Mutation by mutation: an antibody Fv against an Acidobacteriota RNA-binding protein

The target was an RNA-binding protein from an Acidobacteriota bacterium, or possibly one domain of it. The site was a largely acidic surface of helices and loops, with some aromatic and amide side chains among the charges.

Target sequence: MTKLFIGNIPHASADTELQEWVESQGFQVESAQIIRDRSTGQSRGFGFVVLNEEWKLKDAINALNGQRMGGRVLTVNEALPQTPRSDGRAQRPSEPRDRRP

Starting Fv: VH: EVQLLESGGGLVQPGGSLRLSCAASGFTVSDYLMSWVRQAPGKGLEWVSSIYRSGSLIYYADSVKGRFTISRDNSKNTLYLQMNSLRAEDTAVYYCARGGVSSRSYLNGLDVWGQGTTVTVSS VL: QAVLTQPASLSASPGASASLTCTLRSGISVGIRPIYWYQQKPGSPPQYLLRYFSDLNKQQGSGVPSRFSGSKDASANAGILLISGLQSEDEADYYCMIMYNGALVFGGGTKLTVL

Numbering runs sequentially along each chain. Antibody residues are marked VH or VL, and unmarked residues belong to the target. All structures and effects here were computed, and none was confirmed by experiment.

In the starting model, CDR-H2 lay along the helix carrying Glu17, Glu20, Trp21 and Ser24, and CDR-L3 made a backbone hydrogen bond to Ser24. CDR-L1 and CDR-L2 covered Phe27, Gln28, Glu54, Trp55 and Asp59, while CDR-H3 reached Gln19, Gln28 and Asn52. Each step was compared with the template, meaning the best design up to that point.

Step 1. VH L57Y + VH S105D lowered predicted affinity. In the template, VH Leu57 of CDR-H2 rested against Glu20 and Trp21, and VH Ser105 of CDR-H3 hydrogen-bonded to Gln19. The variant could not be placed reliably. A bulkier ring or a new negative charge near the acidic helix might have been responsible.

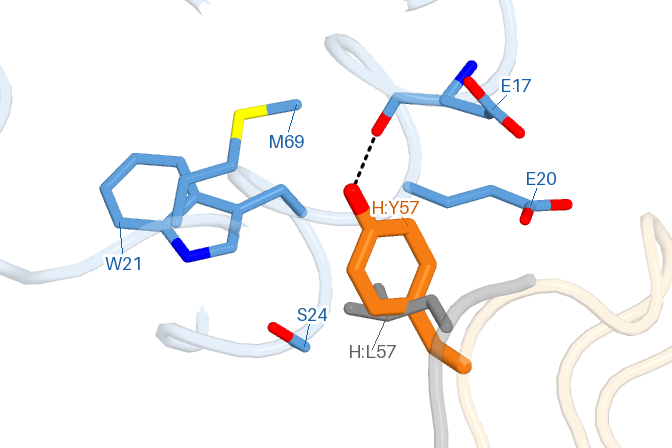
VH L57Y near Glu20, Trp21 and Ser24, with the old side chain in gray, the new one in orange and target residues in blue. The close-ups each come from a single predicted structure, whose polar contacts are dashed; the discussion ignores those that don't recur across predictions.

Step 2. VH L57K + VL G102H gave a large predicted loss, with no dependable binding geometry. Lysine put a charge where leucine had met Trp21. Histidine added a side chain at VL Gly102, whose backbone had bonded to that of Ser24, and may have crowded this close approach.

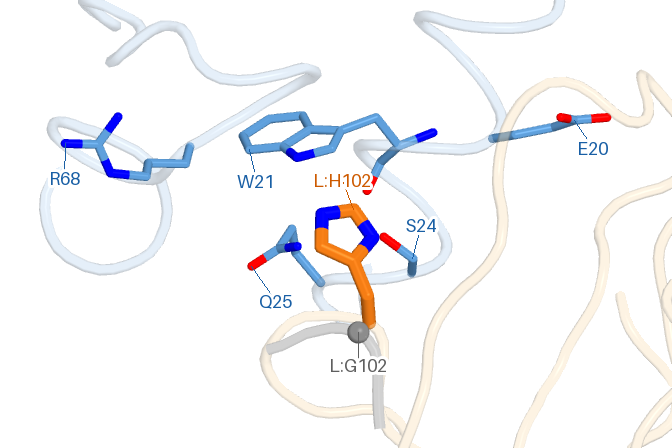
VL G102H overlaid on the template pose, near Trp21, Ser24 and Gln25.

Step 3. With VH R104I + VL R33Y, predicted affinity was much higher, and this became the template. Both arginines had only grazed the target. VH Ile104 made no stable contact, and VL Tyr33 merely brushed Gln25. Next door, VL Ile32 gained a backbone hydrogen bond to Trp55 and lost its packing against Phe27. CDR-L1 may have settled differently, but the mutated residues' own contacts did not explain the gain.

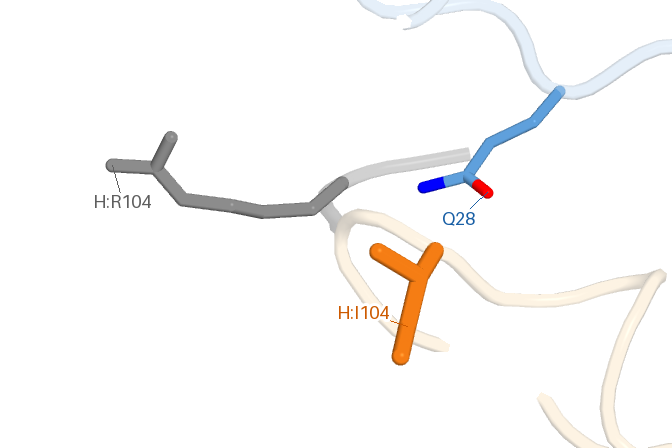
VH R104I near Gln28, with the earlier binder overlaid on the new pose.

Step 4. VL N57T + VL N101H was expected to hurt. VL Asn57 in CDR-L2 had hydrogen-bonded to Gln28, whereas threonine only skimmed Asn52. VL His101 turned a marginal CDR-L3 contact into a hydrogen bond with Gln25 and packing against Gln67, and VH Arg53 and VL Ile32 also gained packing. Losing the Gln28 bond plausibly outweighed these additions.

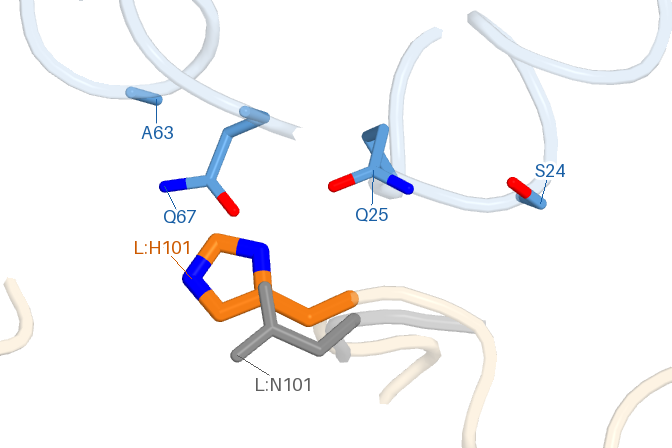
VL N101H among Ser24, Gln25, Ala63 and Gln67.

Step 5. VH L57R + VL N57Y was predicted to weaken binding greatly. The pair replaced both the leucine lying against Glu20 and the amide bonded to Gln28. Arginine might look suited to an acidic helix, but no trustworthy pose emerged to support a salt bridge.

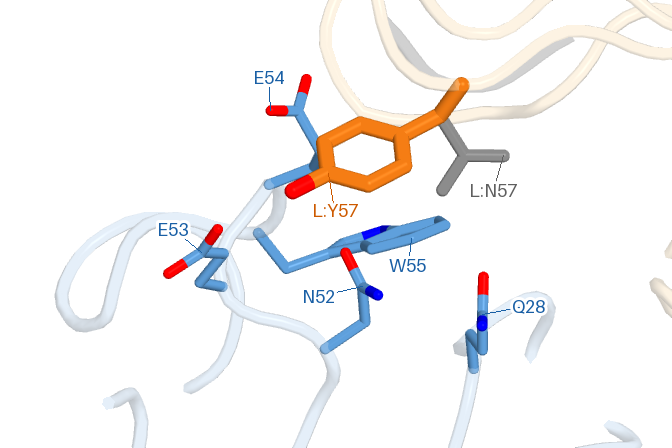
VL N57Y overlaid on the template pose, near Gln28, Asn52 and Glu54.

Step 6. For VH S56T + VL N101D, predicted affinity fell sharply. VH Ser56 had hydrogen-bonded to Glu17, and VL Asn101 had sat loosely by Ser24, Gln25 and Gln67. The new contacts were uncertain, although an added carboxylate could have been unwelcome on this acidic surface.

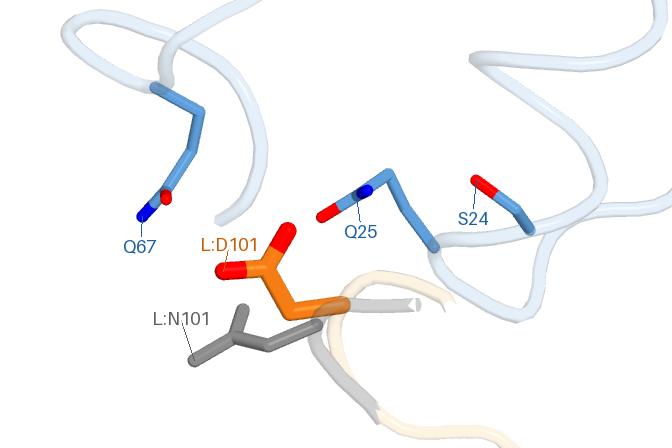
VL N101D overlaid on the template pose, beside Ser24, Gln25 and Gln67.

Step 7. VH L107N + VL M99L produced a predicted loss. VH Leu107 in CDR-H3 had packed against Gln28, and the more polar asparagine held no lasting contact. VL Leu99 kept methionine's light touch on Glu23 through Gly26. Despite some packing gained elsewhere, VL Ile32, VL Pro34 and VL Phe53 each lost a contact with Trp55 or Glu54, suggesting a looser hold on that loop.

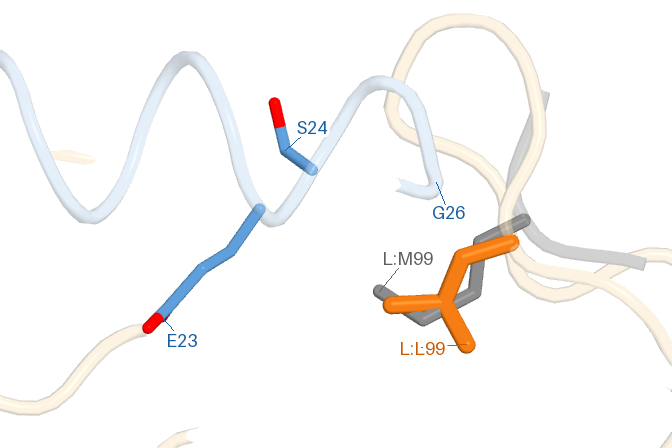
VL M99L beside Glu23, Ser24 and Gly26.

Step 8. Predicted affinity was lower with VH S54Y + VH Y106V. VH Tyr54 packed against Ala14 and Glu17 and kept the backbone bond to Glu20, but serine's second bond to Glu20 disappeared, as did the bond from VH Ser56 to Glu17. VH Tyr106 had bonded to Glu20 and leaned on Glu20 and Glu23, while valine scarcely reached Glu23. The new packing apparently did not repay the lost hydroxyl bonds.

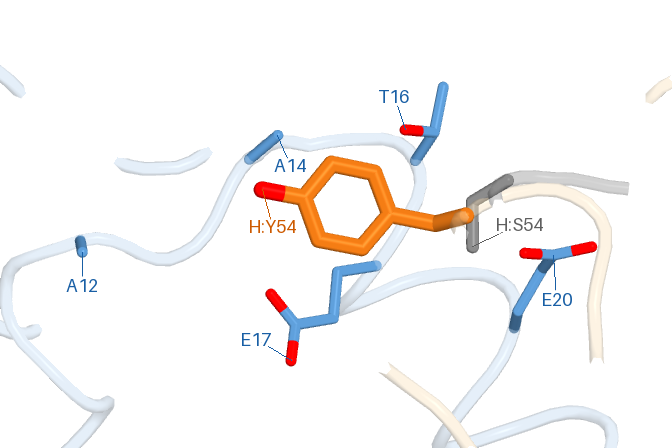
VH S54Y near Ala14, Glu17 and Glu20.

Step 9. VL F53L + VL N101H left predicted affinity about unchanged, so the template stayed. Leucine covered Glu54 and Trp55 as phenylalanine had, and VL His101 again engaged Gln25 and Gln67. This pointed toward VL N57T as the liability in step 4, although the histidine was never tested alone.

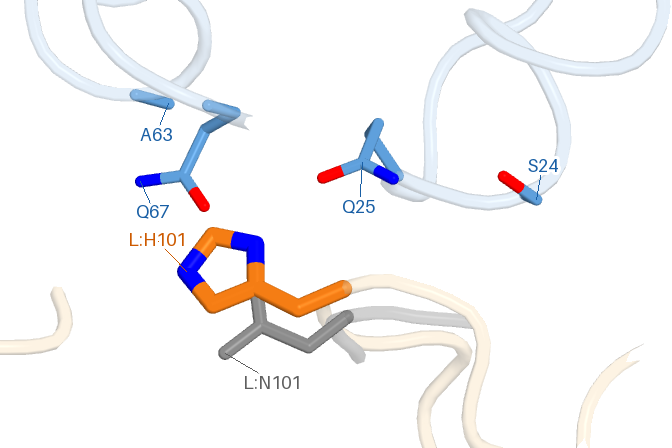
VL N101H with Ser24, Gln25, Ala63 and Gln67.

Step 10. VH L57I + VH Y106A was expected to hurt badly, and the model found no convincing arrangement. Alanine removed the ring and hydroxyl that had engaged Glu20 and Glu23. Isoleucine preserved leucine's hydrophobicity beside Glu20 but branched closer to the backbone, so it could not be assumed harmless.

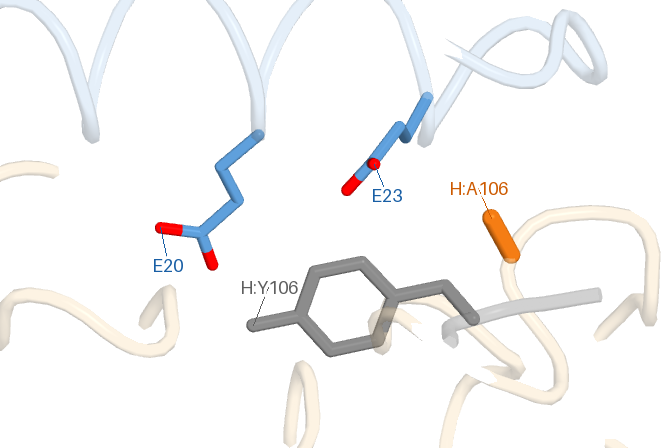
VH Y106A beside Glu20 and Glu23.

Step 11. VH S54E + VH L107Y brought a steep fall in predicted affinity. Glutamate replaced a hydrogen-bonding partner of Glu20 with a like charge, making repulsion a reasonable guess. Tyrosine also enlarged the residue resting on Gln28. The pose was too uncertain to show what either did.

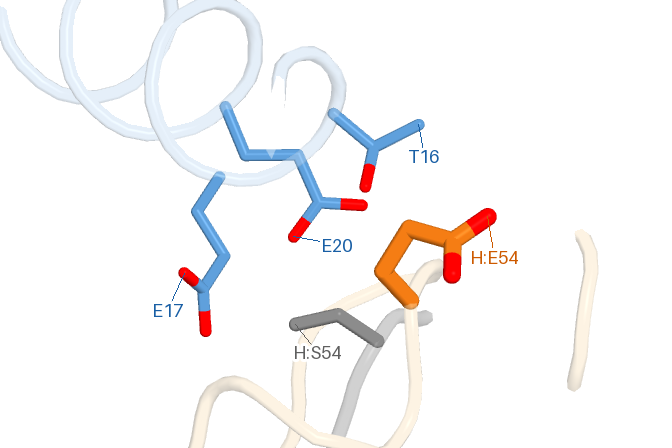
VH S54E near Thr16, Glu17 and Glu20.

Step 12. VL I32K + VL Y100L led to a large predicted loss, and the Fv shifted on the target. VL Ile32 had held Trp55 and Asp59, whereas lysine reached Asn62, Ala63 and the backbone of Asn65. VL Leu100 lost tyrosine's faint contact with Ser24. Other VL contacts formed, but VH Tyr59 left Ser24 and VL Phe53 left Glu54, so the new bonds seemed to come with a poorer overall fit.

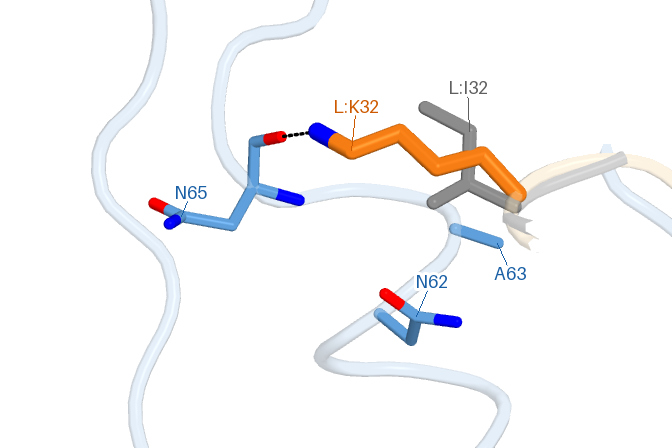
VL I32K near Asn62, Ala63 and Asn65, with the earlier binder overlaid on the new pose.

Step 13. VH I104R + VL L56S raised predicted affinity and was carried forward. VL Leu56 had hardly met Glu54, but serine hydrogen-bonded to it, a natural pairing of hydroxyl and carboxylate. The restored VH Arg104 only grazed Gln19 and Glu23, though its charge may have helped. Its return also suggested that VL R33Y had mattered more in step 3.

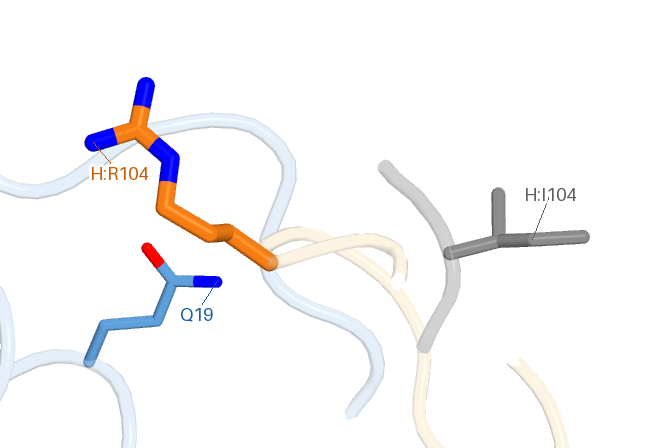
VH I104R near Gln19, with the earlier binder overlaid on the new pose.

Step 14. With VH R104H + VL M99D, predicted affinity was far lower and the complex was poorly defined. VH Arg104 had lightly touched Gln19 and Glu23, and VL Met99 the stretch from Glu23 to Gly26. Removing a positive charge while adding a negative one near Glu23 was probably unfavorable.

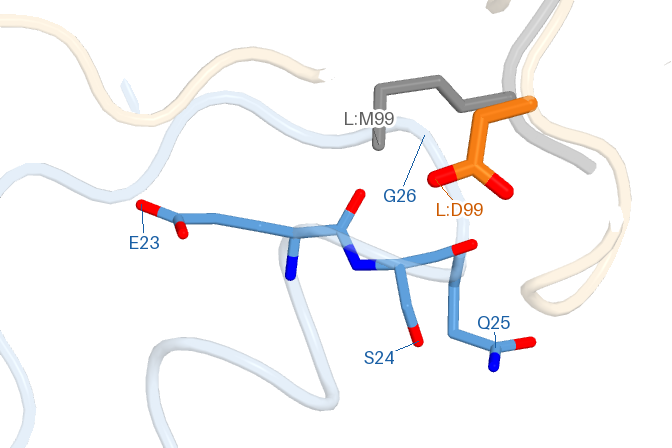
VL M99D overlaid on the template pose, beside Glu23, Ser24, Gln25 and Gly26.

Step 15. VH S56K + VH Y59L was predicted to strengthen binding and became the template. VH Lys56 packed against Glu17 in place of serine's hydrogen bond. VH Leu59 gave up tyrosine's bond and most of its contact with Ser24, and VH Arg53 lost its salt bridge to Glu20. These contacts did not account for the gain, although lysine's general attraction to the acidic helix may have contributed.

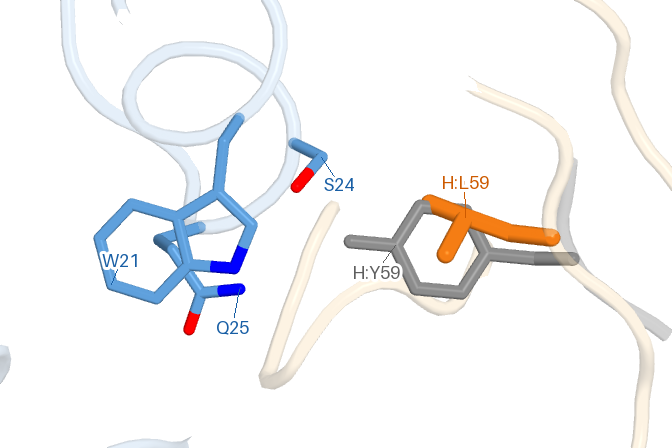
VH Y59L near Trp21, Ser24 and Gln25.

Step 16. Predicted affinity fell with VH Y52T + VL G102R. VH Tyr52 had spanned Glu20 and Ser24. Threonine added a hydrogen bond to Glu20 but no longer covered Ser24, and VH Leu57 came off Trp21. VL Arg102 kept the Ser24 backbone bond and also bonded to the backbone of Arg68. The lost packing may have been worth more than the new polar contacts.

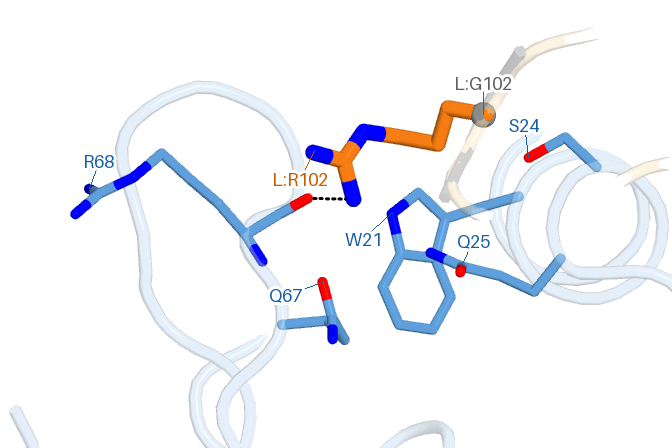
VL G102R near Ser24, Gln67 and Arg68.

Step 17. VH Y52N + VH L57P gave a large predicted loss, without a reliable pose. Both mutations removed CDR-H2 side chains that together had covered Glu20, Trp21 and Ser24, and proline may also have distorted the loop.

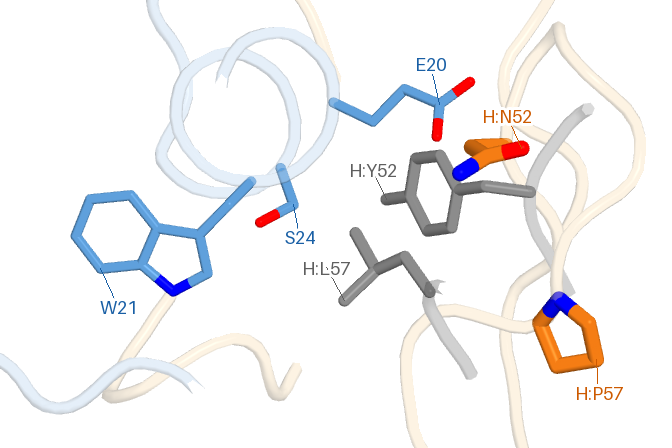
VH Y52N + VH L57P beside Glu20, Trp21 and Ser24.

The best design overall came from step 15. It differed from the start by VH S56K + VH Y59L + VL R33Y + VL L56S, with much higher predicted affinity and a confidently modelled interface.

Final Fv: VH: EVQLLESGGGLVQPGGSLRLSCAASGFTVSDYLMSWVRQAPGKGLEWVSSIYRSGKLILYADSVKGRFTISRDNSKNTLYLQMNSLRAEDTAVYYCARGGVSSRSYLNGLDVWGQGTTVTVSS VL: QAVLTQPASLSASPGASASLTCTLRSGISVGIYPIYWYQQKPGSPPQYLLRYFSDSNKQQGSGVPSRFSGSKDASANAGILLISGLQSEDEADYYCMIMYNGALVFGGGTKLTVL

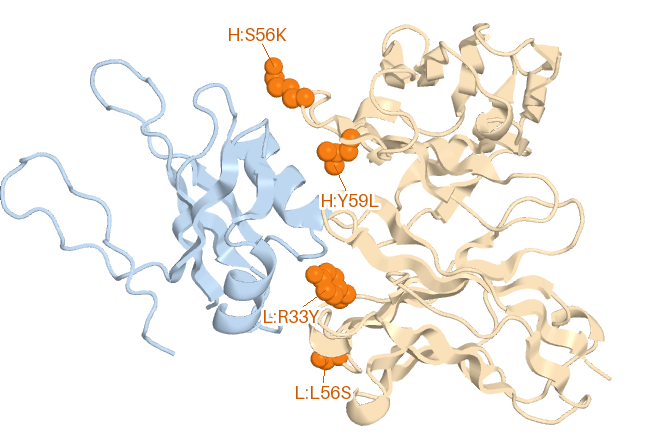
The whole final complex, with the target in pale blue, the binder in pale orange and side chains that differ from the start as orange spheres.

On the acidic helix, the predictions favored an aromatic ring at VH 52 over Glu20 and Ser24, a small hydroxyl at VH 54 for Glu20, leucine at VH 57 against Glu20 and Trp21, and tyrosine at VH 106 by Glu23. Lysine at VH 56, beside Glu17, was favored together with leucine at VH 59. VL Gly102 supplied the backbone bond to Ser24.

Across the neighboring loops, they favored hydrophobic cover around Trp55 from VL Ile32, VL Pro34 and VL Phe53, with tyrosine at VL 33 and leucine apparently tolerated at VL 53. Serines at VL 54 and VL 56 suited Glu54, while Gln28 was held by the amide of VL Asn57 and the packing of VH Leu107.

Mutations came in pairs, so these individual preferences remained inferences. Still, every variant that added aspartate or glutamate, or replaced VH Leu57, had lower predicted affinity. The predictions also argued against shrinking VH Tyr52 or VH Tyr106, putting lysine at VL 32, or giving up the Gln28 contacts.